Student: The target is a DUF3617 family protein from Pseudoduganella: MLKCLLGAALTLAAMNASACTFSWHTYGENAIRNKLDDKIGAHVPDLYCKKFNKNHQIVIQFNAYTLNNMCVGHAIASIRKRGTETLQVNTRNAVVTDTNCRTSGGANELAAQASLNALDDLMSELDSWKVK

The starting binder is a nanobody: QVKLQQSGGGLVQPGGSLRLSCAASESISSIVRNGWYRQAPGNQRELVATINRNGRRYYADSVKGRFTISRDNAKNTVYLQMNNLEPGDTAVYYCNLQLRVAGFIARAYWGQGTQVTVSS

The two are predicted to dock like this:
């Protein structure tokens, strides 16, 4: 009994030290959201968790297009106060194009990549919102 | 138009290592992101690792701790060092390069693919 509790406590401590749990919301096709579910956490640094996550939520809006001569992915990454839908603190856009793509699945991949690009840009400028 | 040339794949035993290379045909100053994807037969292409213009690296959970992405700007080359390879790493690996062409708009380029086979 006591040995099992000690093992569980060590496991929980390791998980807490390595995990950054954050709130995020998306607007767009579920197929694109699904490509982000297991990848987005690696793109949110501990600084966001410390300074913003308590009162804010990450928002990502994405679209995918298949055009005659290319696929296009577009995304906007922002943060907003929790419990609101209209107040966004900052935004970053990204677009990714591929002239060798003709399918909706390929376009959805580009939209997922644009989402990560926009999120990376948003997160890289957290310090400049208050410093630099 | 930028072309990507991949090299470094092959057959390796479980626990072995390989280094994949992806060289761009020209010097490139407008990189947004480099990435490595892989595709096993019957599966969708999946993201393995990326490195952005600021050097921040991201890895899929299945390869974290075993694979390392790096970039040599002087050689216009991105690398994927793959250590402690497992049979589940068997796939065609594709290099991806995203270049900024205007403002926040990037264009994606893909390498030809390199087969990696992990088998005893």

Tutor: All structures and binding outcomes here are computer predictions, not measurements.

Student: Numbering sequentially along each chain, is R56L in the binder's CDR2 a predicted improvement?

Tutor: Yes, an improvement. R56 packs against the target's P45, whereas leucine rests on the helical H43. A compact, nonpolar side chain may suit that surface better than a long, charged one. This candidate becomes the reference.

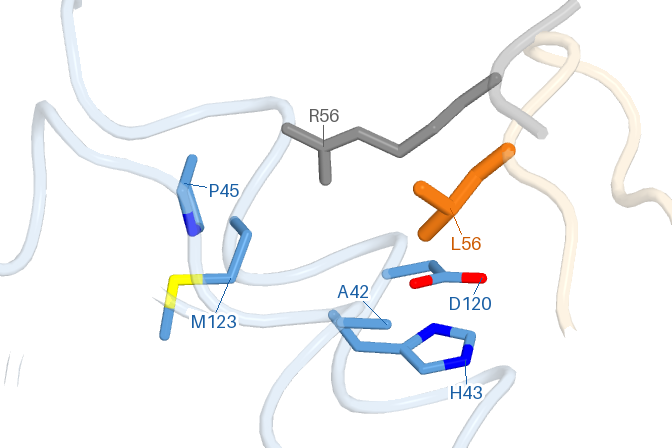
R56L near target H43 and P45, with the old side chain gray, the new one orange and target residues blue. Each close-up shows one of several predicted models, with close polar atoms joined by dashes; a bond that most other predictions lack is treated as absent in the text.

Student: What is the expected outcome of R33D, in CDR1?

Tutor: Probably much diminished binding. R33 hydrogen-bonds to the target's Q113 and N117 and forms a salt bridge with D120. Aspartate holds no steady contact, and the pose shifts. It is likely too short, and its charge would repel D120.

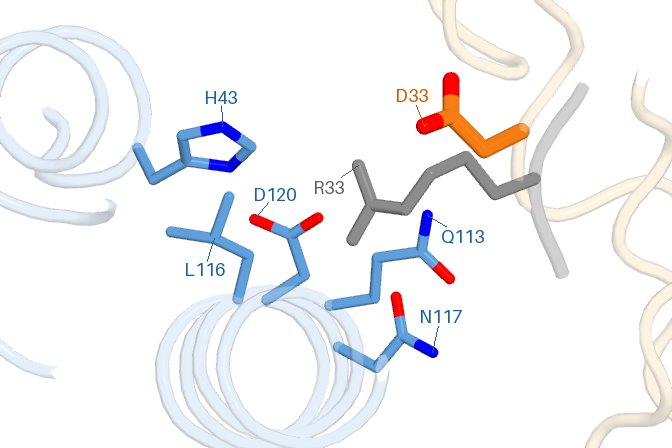
R33D near target Q113, N117 and D120.

Student: Do Y59G in CDR2 and A108V in CDR3 together gain affinity?

Tutor: Yes, predicted affinity improves, and both enter the reference. Position 59 has no steady target contact either way. Valine keeps alanine's backbone bond to target T97 and its packing on D98. Elsewhere, binder W110 picks up target N100, while binder L47 leaves target K39. Valine's preference for strands may help, but neither mutation can be credited alone.

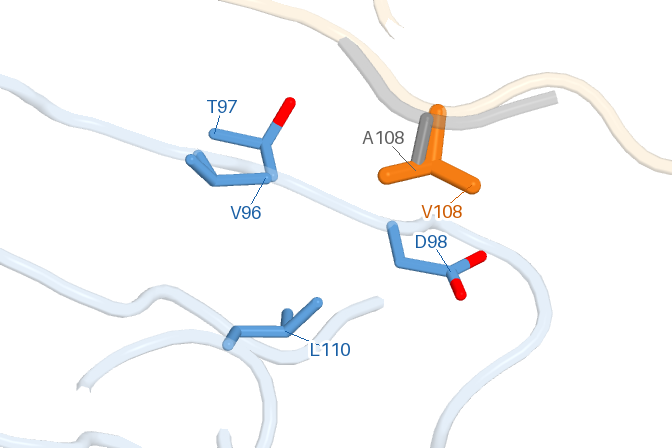
A108V near target V96, T97 and D98.

Student: Would F104I, in CDR3, bind any differently from the reference?

Tutor: No, essentially no differently in the model. F104 lies along the target strand at N93, A94 and V95, bonding backbone to backbone with V95. Isoleucine gives up only the A94 contact, so a ring seems dispensable. F104 stays.

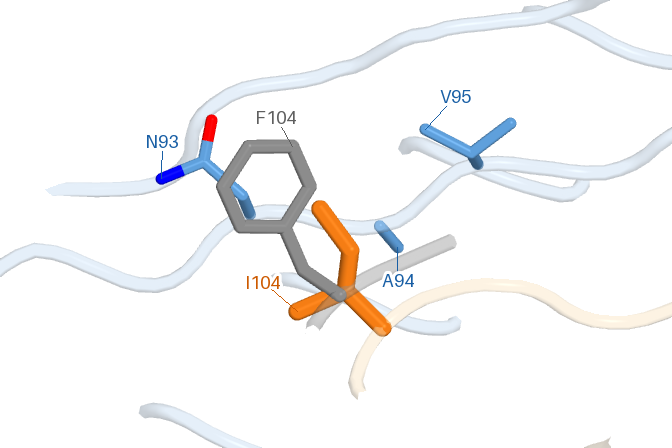
F104I beside target N93, A94 and V95.

Student: Is F104L expected to increase affinity?

Tutor: No, a decrease is expected. Leucine retains all of phenylalanine's partners and the backbone bond, so the contacts don't explain it. One possibility is that leucine favors a strand conformation less than phenylalanine or isoleucine does.

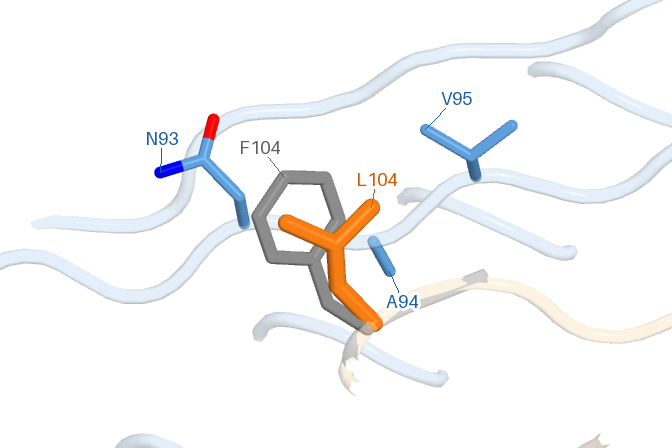
F104L beside target N93, A94 and V95.

Student: What is the verdict on R107H in CDR3: tighter, looser or the same?

Tutor: The same, by prediction. R107 only grazes the target's T97. Histidine hydrogen-bonds to that residue's backbone and side chain and packs along T97, D98 and T99, while binder A106 gains a bond to T97. The extra contacts bring no evident benefit, so R107 stays.

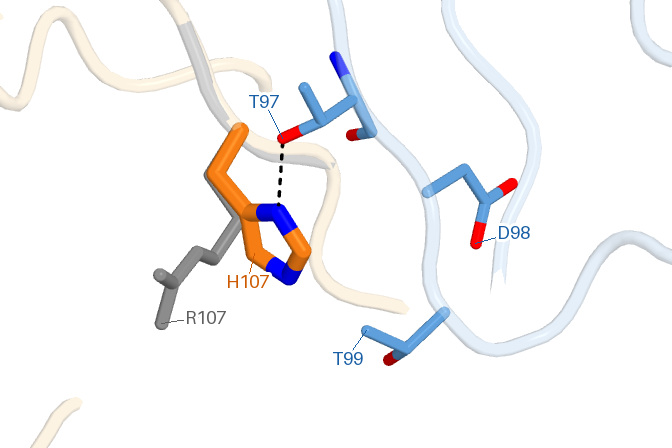
R107H beside target T97, D98 and T99.

Student: Is Q98V with F104N, both in CDR3, a predicted improvement?

Tutor: No, it's a step backward. Binder Q98 packs on target V96 and hydrogen-bonds to Q113 and N117, bridging strand and helix; valine hardly reaches them. N104 keeps the backbone bond and adds hydrogen bonds to N93, but stops packing on V95. The binder's N52 and W110 also lose contacts with target D120 and N100. Either mutation could be responsible.

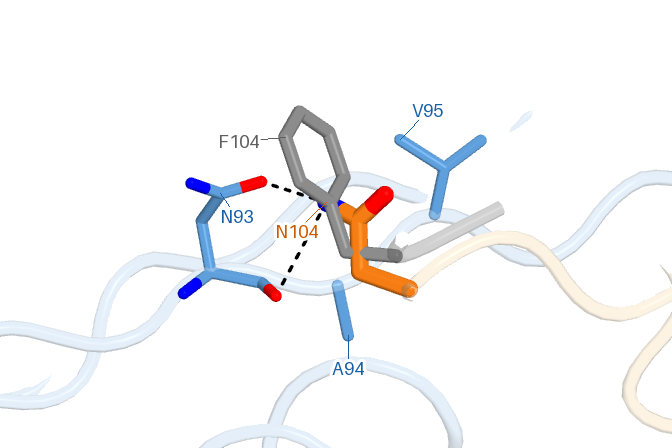
F104N beside target N93, A94 and V95.

Student: What is the expected outcome of V108T?

Tutor: Probably unchanged binding. Threonine has nearly valine's shape, preserves the backbone pairing with target T97 and the packing on D98, and adds a hydrogen bond to T97's backbone. Small, branched side chains seem interchangeable here. V108 stays.

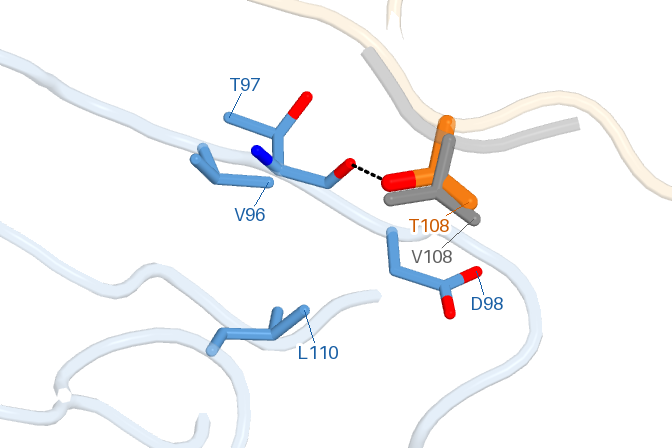
V108T near target V96, T97 and D98.

Student: Is Y58F, in CDR2, a gain-of-affinity mutation?

Tutor: No, predicted affinity is unchanged. Y58 hydrogen-bonds to D38 and packs on K39 in a target loop. Phenylalanine lacks the hydroxyl but packs on both, suggesting that the ring is enough. The reference keeps Y58.

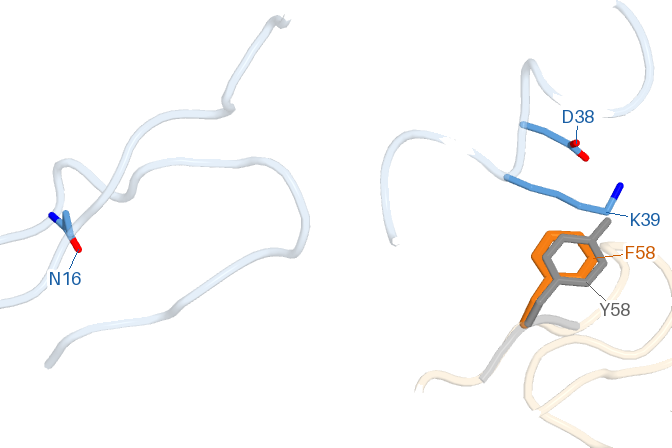
Y58F beside target D38 and K39.

Student: Would N52L, in CDR2, make the binder bind any differently?

Tutor: Yes, far more weakly by prediction. N52 hydrogen-bonds to the target's D120. With leucine, the model cannot settle on a reliable pose, so there are no new contacts to interpret. A bulkier, nonpolar group may fit poorly beside that carboxylate.

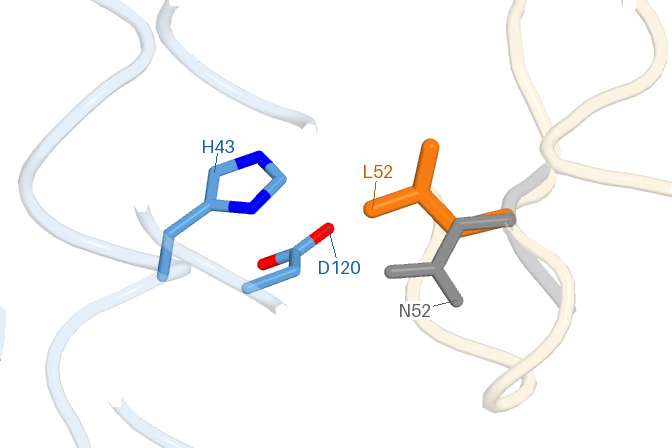
N52L laid onto the earlier design's pose, near target H43 and D120.

Student: Are Y58K and V108K together expected to increase affinity?

Tutor: No, a large decrease is expected. K58 merely brushes the target's D38 and K39, losing tyrosine's hydrogen bond and packing. K108 keeps the backbone bond to T97 and packs on V96 as well as D98. Losing the ring could hurt, as could fitting a long, charged chain at 108; this candidate cannot separate them.

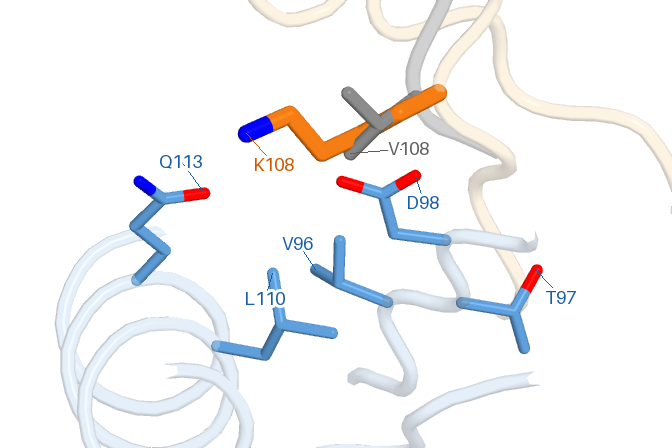
V108K near target V96, T97 and D98.

Student: Tighter, looser or the same for N52Y?

Tutor: Much looser, the model predicts. Tyrosine still hydrogen-bonds to the target's D120 and packs on D120, M123 and S124, but in a different pose. Together with leucine, this suggests that the original arrangement has little room for anything bigger than asparagine.

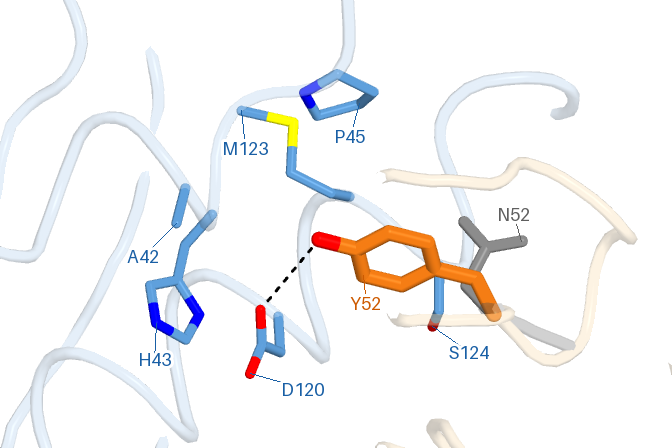
N52Y near target D120, M123 and S124, with the old binder laid onto the new pose.

Student: Is A106S, in CDR3, a predicted improvement over the reference?

Tutor: Yes, an improvement, and it is carried forward. Serine keeps alanine's backbone pairing with target V95 and T97, and its backbone makes a further hydrogen bond to T97. It may seat the strand better, though the hydroxyl's role is unclear. Binder W110 leaves target N100 and binder N52 loses its bond to D120, so neither contact appears essential.

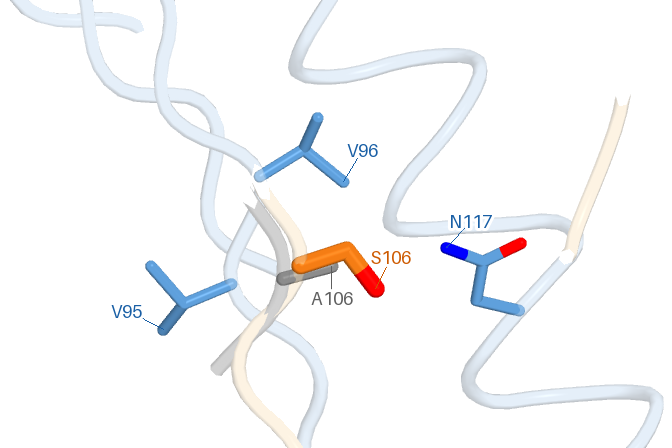
A106S near target V95, V96 and N117.

Student: What is the expected outcome of R100E, in CDR3?

Tutor: Probably greatly diminished binding. R100 forms a salt bridge with D121 on the target helix, while glutamate finds no lasting partner and is likely repelled. Binder Y58 also stops packing on target D38. New contacts from the binder's V32, L47 and N52 don't appear to compensate.

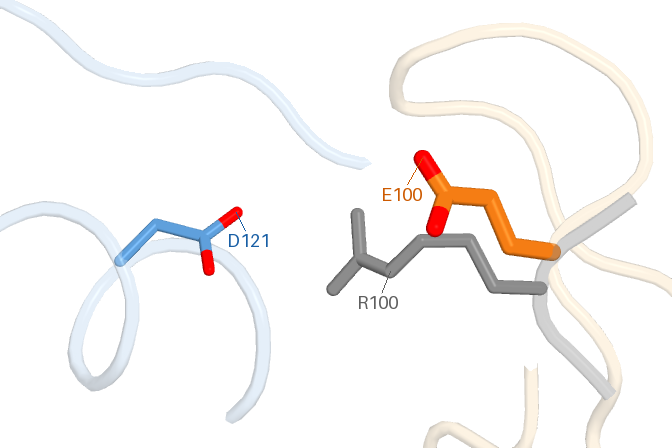
R100E near target D121.

Student: Is Q98F a gain-of-affinity mutation?

Tutor: No, it sharply reduces predicted affinity. Phenylalanine packs on the target's V96 and Q113 but cannot make glutamine's hydrogen bond to N117. Binder S106 loses its added bond to T97, although R33 regains a salt bridge with target D120. This spot between strand and helix seems to need a slender, polar side chain.

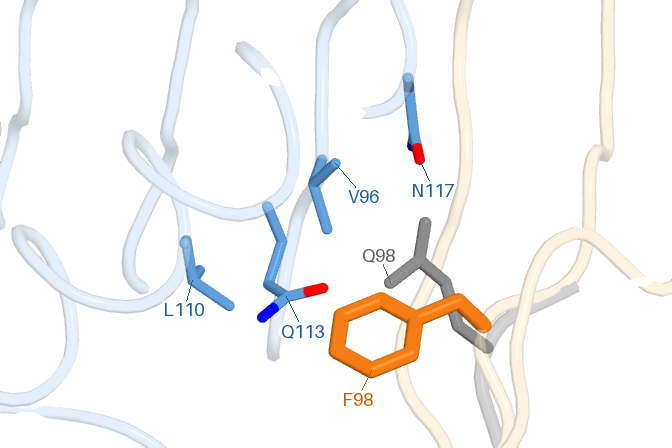
Q98F among target V96, L110, Q113 and N117.

Student: Would R107T change binding relative to the reference?

Tutor: No, essentially no change is predicted. Where arginine skims the target's T97, threonine hydrogen-bonds to its backbone and side chain, but binder S106 loses its added bond to the same residue. The changes may offset each other. R107 stays.

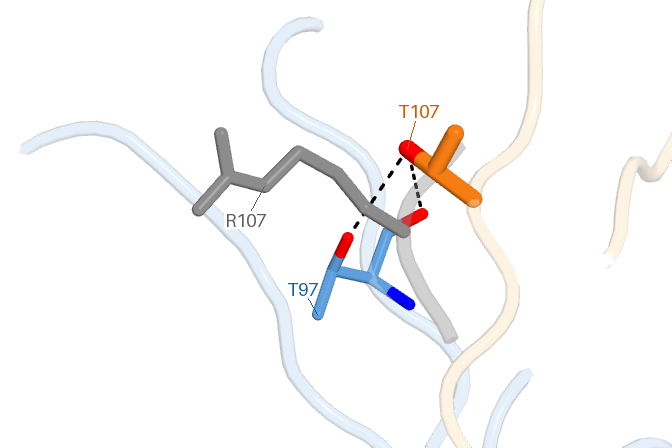
R107T beside target T97.

Student: Are R33H and F104Y together expected to increase affinity?

Tutor: No, a decrease is expected. H33 packs on target Q113 instead of bonding to N117, while Y104 keeps phenylalanine's contacts. The binder's Y37 and Y58 lose their bonds to target E109 and D38, though its N52, R53 and S106 gain links to D120, D121 and V95. Losing R33 is a plausible cause, given R33D, but neither mutation is isolated.

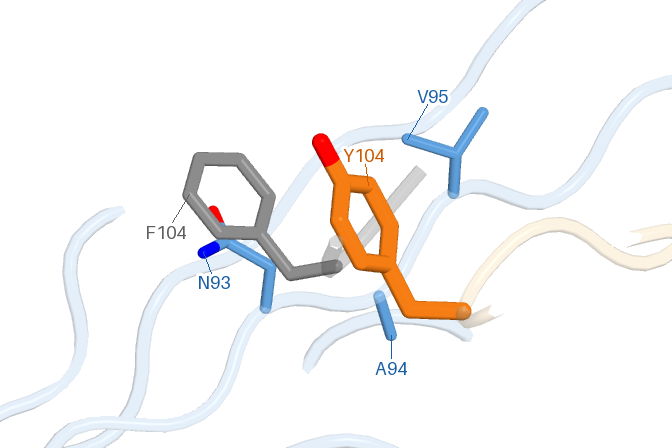
F104Y beside target N93, A94 and V95.

Student: And the verdict on R107V?

Tutor: The same predicted binding, so it is not adopted. Valine, like arginine, makes only glancing contact with the target's T97. With histidine and threonine also neutral, this side chain seems to matter little.

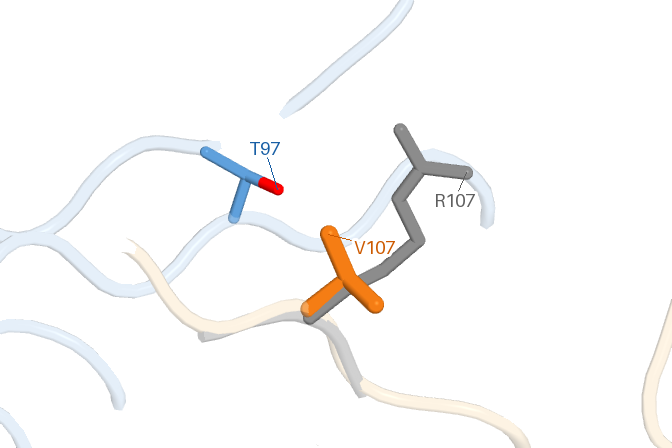
R107V beside target T97.

Student: Which design is best overall?

Tutor: The one carrying R56L, Y59G, A106S and A108V. It is predicted to bind far better than the start, with a confidently modelled interface.

Its sequence is: QVKLQQSGGGLVQPGGSLRLSCAASESISSIVRNGWYRQAPGNQRELVATINRNGLRYGADSVKGRFTISRDNAKNTVYLQMNNLEPGDTAVYYCNLQLRVAGFISRVYWGQGTQVTVSS

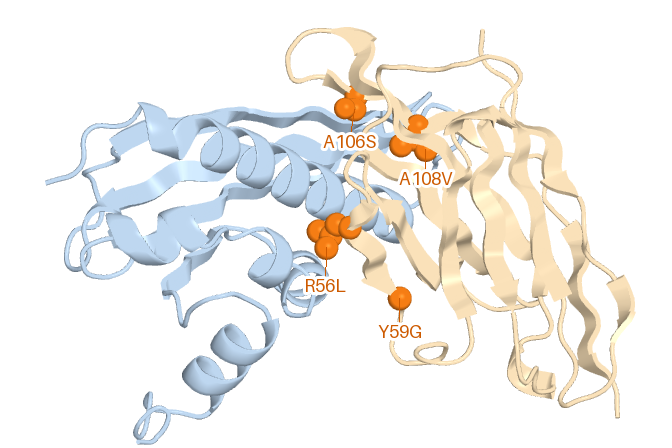
The whole final complex, with the target pale blue, the binder pale orange and side chains that differ from the start as orange spheres.

Student: What does this target want from a binder?

Tutor: The predictions favor a CDR3 that pairs with the target strand at V95 and T97 through the backbones of binder residues 104, 106 and 108. They favor phenylalanine or isoleucine over leucine at 104, serine at 106, and valine or threonine at 108, while 107 is permissive.

Along the target helix holding N117, D120 and D121, they favor the binder's arginines at 33 and 100, glutamine at 98 and a small asparagine at 52. Leucine at 56 suits target H43, and an aromatic ring at 58 suits D38 and K39. Framework Y37 and W110 bond to target E109 and D98, though neither is varied here.

They disfavor acidic residues at 33 or 100, bulky replacements at 52 or 98, and lysines at 58 and 108 together. Extra hydrogen bonds alone are no guarantee of better predicted binding.